A histidine on a helix of the target, a MIP18 family-like domain-containing protein from Actinomycetota, lay amid the acidic and aliphatic side chains of the binding site. All structures and binding effects described here were predicted by computation, and none was measured.

Target sequence: MAALAEDPSADLVRDLLHGVIDPELGIDIVELGLLREVTVQAGVARIRFTVTTPACPLSGYIEDEIHACLAQAPNLRQVLVESELEPPWRPEDMSEIARQALGWKD

Starting minibinder, 74 residues: SDRDMLREFLAAFQGGRISFSEAVKIQMMLLYRHPGPEGRRIFKRFLAAIAHGDRRAMREIAEEFVAHMLRKLQ

From binder helix 2, S21 hydrogen-bonded to target D15, V24 and M28 rested against target H18, and Y32 reached target I27, D28, I97 and A101. From helix 3, F43 also met target H18, while L47, A51 and H52 together covered target L16, Q72 and P74. Each mutant was made from, and compared with, the best design so far, called the reference.

V24->A, in helix 2, made the modelled interaction much weaker. Valine had lain against target H18, and the mutant could not be placed reliably on the target. Removing two methyl groups probably left too little surface to cover the ring.

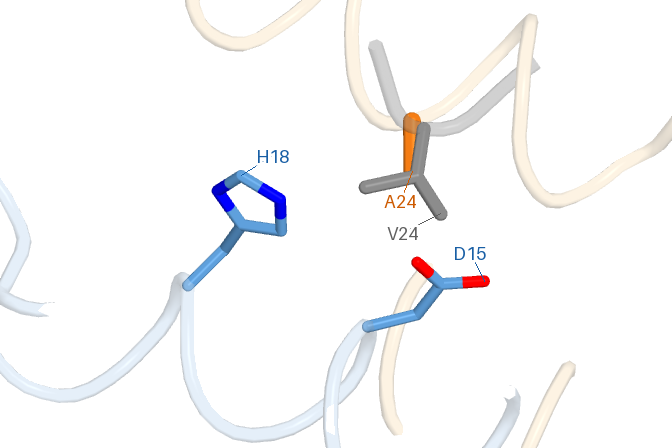
V24->A is shown near target D15 and H18, with the old side chain in gray, the new one in orange and target residues in blue. Dashes in these pictures mark polar contacts in a single prediction; the text counts only contacts that most of the models share.

With F43->Y in helix 3, the modelled interaction weakened sharply. Phenylalanine had contacted target H18, whereas tyrosine gave no dependable binding mode. The two differ only by a hydroxyl, suggesting that this spot lacked room or a partner for a polar group.

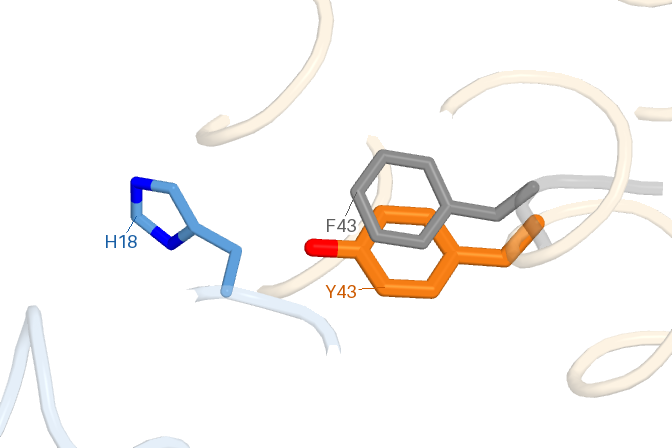
F43->Y is shown beside target H18.

S21->R, in helix 2, gave a far weaker modelled interaction. Serine had hydrogen-bonded to target D15. Arginine can in principle pair with aspartate, but no convincing complex emerged, perhaps because it was too long for the gap.

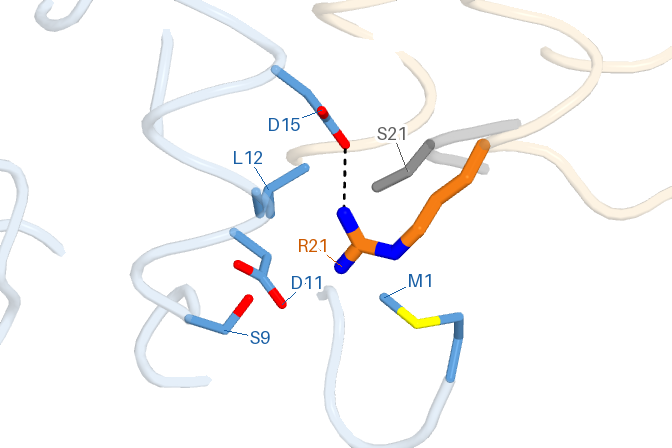
S21->R is shown with target M1, S9, D11, L12 and D15.

Pairing R33->H with F43->V greatly weakened the modelled interaction, and the binder's placement became uncertain. R33, in helix 2, had no consistent target contact, so losing the phenyl ring against target H18 was the likelier cause, although the mutations were not separated.

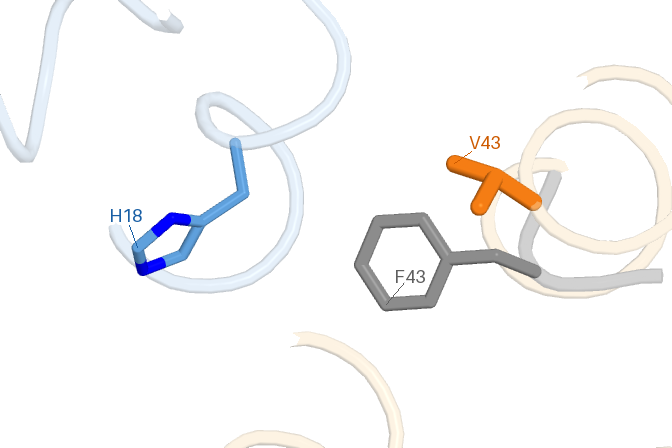
F43->V is shown near target H18, with the mutant laid onto the reference pose.

The modelled interaction was much weaker with M28->Y and A51->V. Methionine had touched target H18 and E31, and alanine target L16 and Q72. Either bulkier replacement could have crowded the interface, but there was no trustworthy complex to show which.

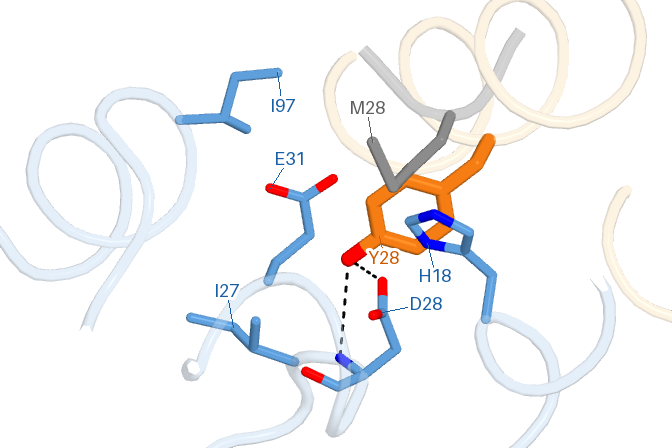
M28->Y is shown among target H18, I27, D28, E31 and I97.

F20->K with Y32->R, both in helix 2, left the modelled interaction far weaker and the binding geometry unresolved. F20 had lacked a steady partner, while Y32 had lain against target I27, I97 and A101 and hydrogen-bonded to the backbone and side chain of target D28. A flexible, charged residue may have suited that largely nonpolar patch poorly.

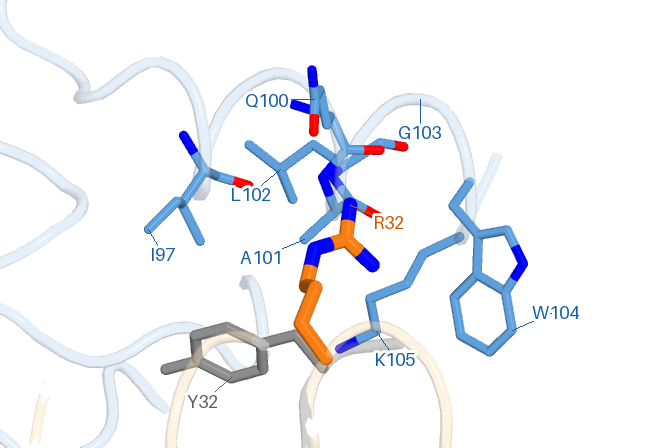
Y32->R is shown near target I97, Q100, A101 and W104, with the mutant laid onto the reference pose.

M28->T made the modelled interaction much stronger. Threonine kept methionine's packing against target H18 but gave up that against target E31. Since the position gained no contact, the shorter side chain may simply have let helix 2 seat more easily. This mutant became the reference.

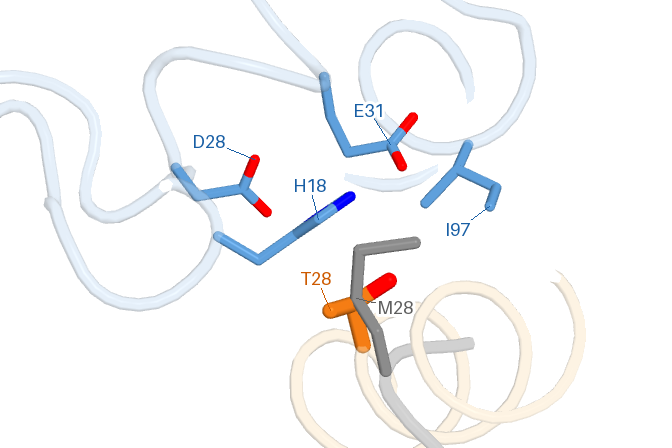
M28->T is shown with target H18, D28, E31 and I97.

Combining K25->R and Y32->N in helix 2 weakened the modelled interaction greatly. Lysine had only grazed the target, and arginine formed a salt bridge with target E31. Binder T28 also gained a hydrogen bond to target H18, and L47 packing against target L16. Asparagine, however, retained only target I27 among tyrosine's partners, a loss that probably outweighed these gains.

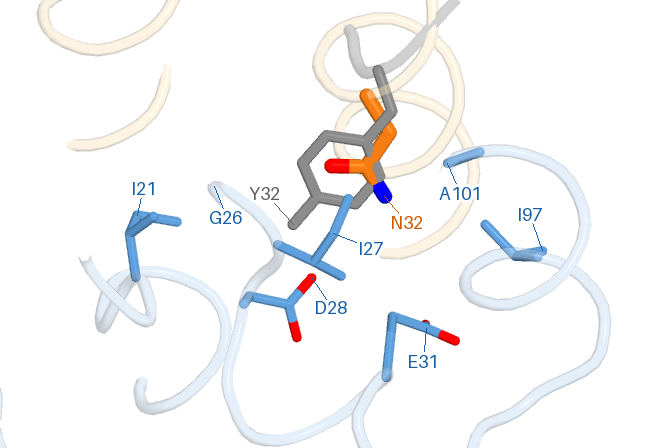
Y32->N is shown with target residues including I27, D28, I97 and A101.

When K25->R was combined with I50->L, the modelled interaction grew stronger. R25 again paired with target E31. In helix 3, leucine packed against target L12 and L16, which isoleucine had merely brushed, while T28 loosened from target H18. Charge pairing and a closer hydrophobic fit could each have helped, and both mutations entered the reference.

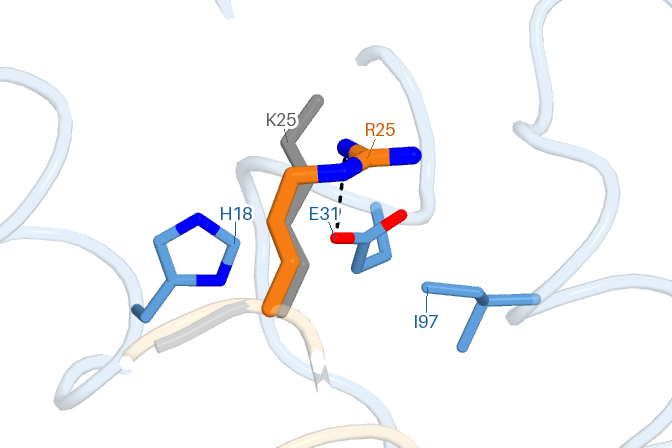
K25->R is shown with target H18, E31 and I97.

F20->L with Y32->V left the modelled interaction essentially unchanged, and the reference was kept. Position 20 lost a marginal contact with target D15. Valine held target I27 and I97 but lost target A101 and both hydrogen bonds to target D28, so those bonds appeared dispensable here. New contacts of T28 with target H18 and of L47 with target L16 may have compensated.

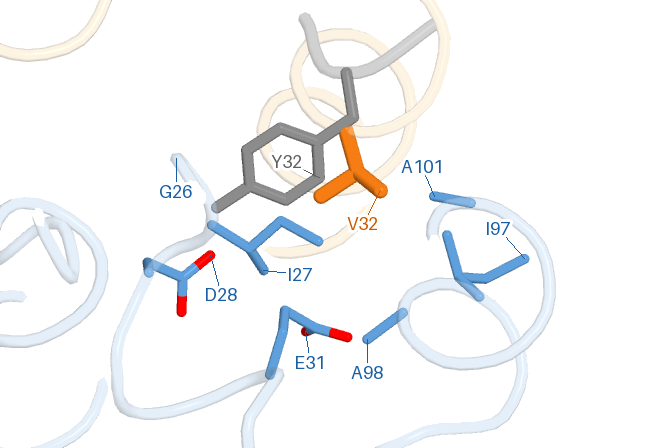
Y32->V is shown with target residues including I27, D28, I97 and A101.

A far weaker modelled interaction followed R33->F and H52->Y. R33 had skimmed target Q100, and H52, in helix 3, had rested on P74 in a target loop. The mutant found no reliable arrangement on the target, and neither new ring could be singled out.

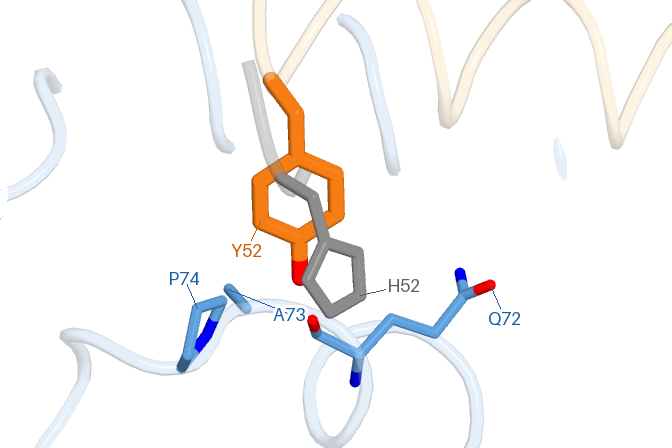
H52->Y is shown near target Q72, A73 and P74, with the mutant laid onto the reference pose.

T28->Q together with H52->F weakened the modelled interaction severely. Where threonine had made only light contact, glutamine hydrogen-bonded to target D28 and the backbone of target H18, and phenylalanine preserved the packing against target P74. These contacts did not explain the result, although it was compatible with a preference for a short residue at binder position 28.

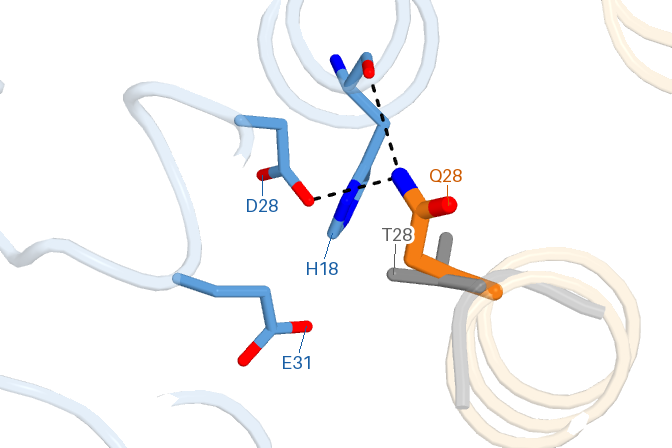
T28->Q is shown with target H18, D28 and E31.

With Y32->F and L47->V, the modelled interaction became much weaker, and no well-defined complex was predicted. Phenylalanine lacked tyrosine's hydrogen-bonding hydroxyl, but the Y32->V mutant had tolerated losing the bonds to target D28. Shortening L47, which had lightly touched target D15, L16, H18 and G19 from helix 3, may therefore have contributed.

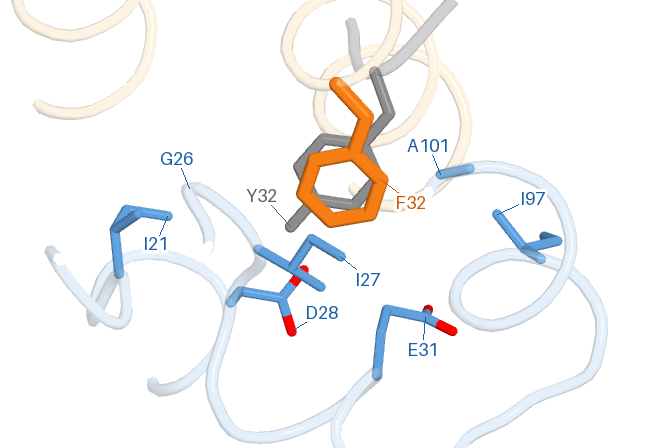
Y32->F is shown with target residues including I27, D28, I97 and A101.

S21->P plus V24->I produced a much weaker modelled interaction. Isoleucine kept target H18 and added target D15, and L47 gained packing against target H18, but proline lost serine's hydrogen bond to target D15. That loss, an effect of proline on the helix 2 backbone, or crowding by isoleucine could have been responsible.

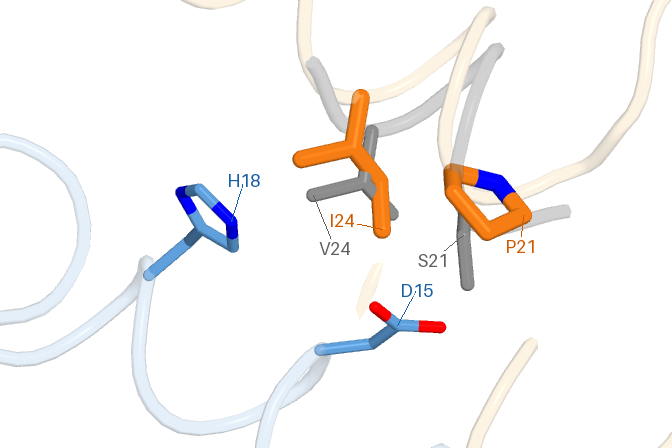
V24->I and S21->P are shown with target D15 and H18.

Y32->N with E63->D weakened the modelled interaction. Asparagine touched target I27, I97 and A101 but made no hydrogen bonds to target D28, and position 63, in helix 4, had no steady contact before or after. Gains elsewhere, including a hydrogen bond from binder R40 to the backbone of target G26, were not enough. A small polar amide probably covered the nonpolar patch less well than tyrosine or valine.

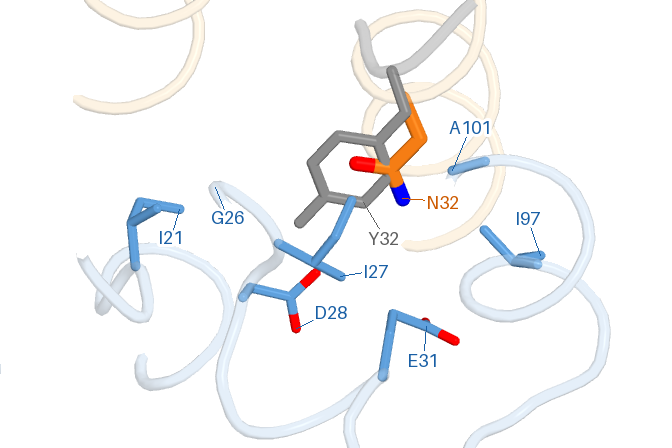
Y32->N is shown among target I21, G26, I27, D28, E31, I97 and A101.

The modelled interaction weakened greatly with R33->Y and F43->L. Tyrosine turned a glancing contact into a hydrogen bond to the backbone of target Q100 and packing against target A101 and W104. Leucine, however, lost phenylalanine's hold on target H18. That loss probably dominated, in line with the other F43 mutants.

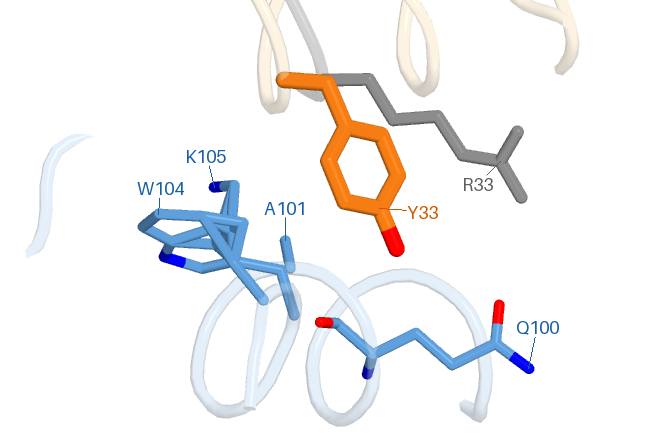
R33->Y is shown with target Q100, A101, W104 and K105.

F20->T with A48->Y strengthened the modelled interaction. Threonine, like phenylalanine, only grazed target D15. In helix 3, tyrosine lay against target Q72, which alanine had scarcely reached, and neighboring L47 gained packing against target L16. The ring's longer reach was a plausible cause, although neither mutation was tested alone. Both were carried into the reference.

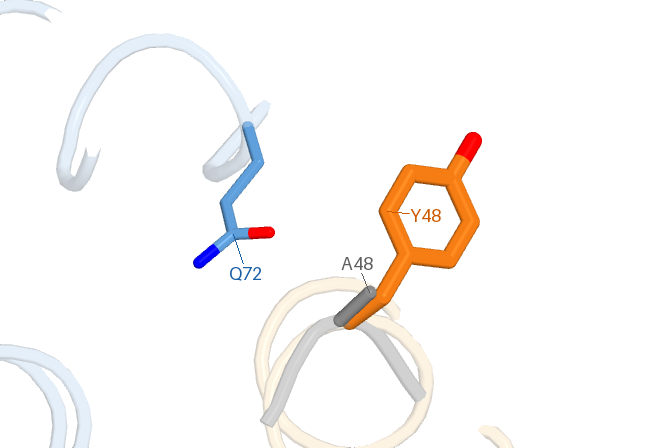
A48->Y is shown beside target Q72.

A51->L, in helix 3, left the modelled interaction far weaker. Leucine kept alanine's contacts with target L16 and Q72 and added target A73 and P74, while T28 regained target H18. Binder H52, however, lost target P74, suggesting that the larger side chain disturbed an already close fit.

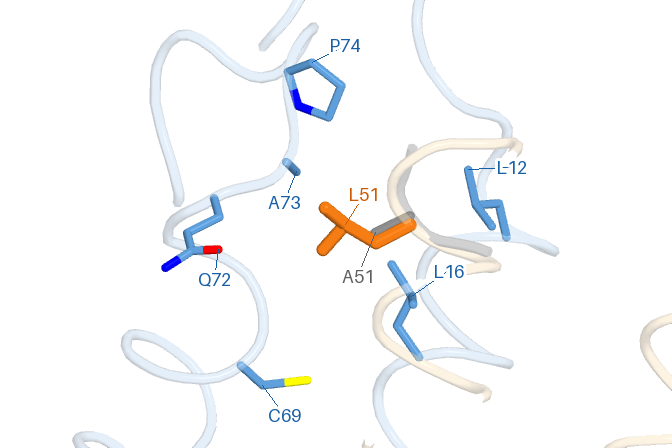
A51->L is shown among target L12, L16, C69, Q72, A73 and P74.

After L50->R, the modelled interaction was much weaker. Leucine had covered target L12 and L16, and the mutant could not be positioned with confidence. Burying a charge against two leucines was probably costly.

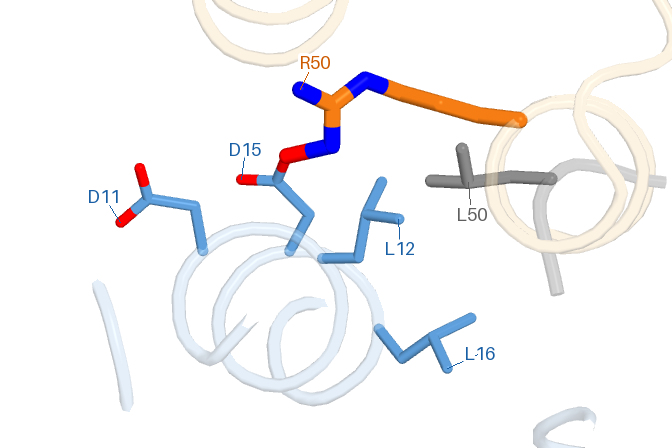
L50->R is shown with target D11, L12, D15 and L16.

The best design overall carried F20->T, K25->R, M28->T, A48->Y and I50->L. Its modelled interaction was far stronger than that of the starting design, and its interface was predicted with confidence.

Final sequence: SDRDMLREFLAAFQGGRISTSEAVRIQTMLLYRHPGPEGRRIFKRFLYALAHGDRRAMREIAEEFVAHMLRKLQ

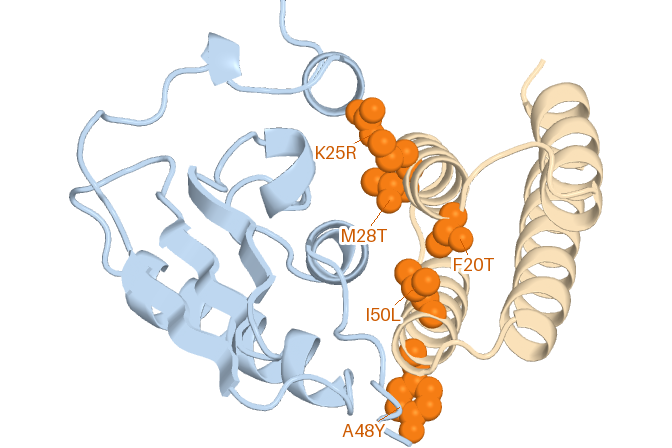
The whole final complex is shown with the target in pale blue, the binder in pale orange and side chains that differ from the start as orange spheres.

Overall, the predictions favored a binder that covered target H18 with V24 and F43, kept a short threonine at position 28 and offered target D15 a small hydrogen-bond donor, S21. The patch around target I27 and I97 suited tyrosine at binder position 32, with valine tolerated in one double mutant, and binder M29 added packing against target I97. On helix 3, the predictions favored leucines at 47 and 50 over the target's L12 and L16 patch, a small A51, and H52 against target P74. R25 opposite target E31 and Y48 against target Q72 also belonged to favored designs, although, like L50, each arrived with a second mutation. They disfavored replacing F43, shrinking V24, placing long side chains at 28 or bulk at 51, and using arginine or proline at 21, arginine or asparagine at 32, or arginine at 50. Extra contacts alone did not ensure stronger predicted binding.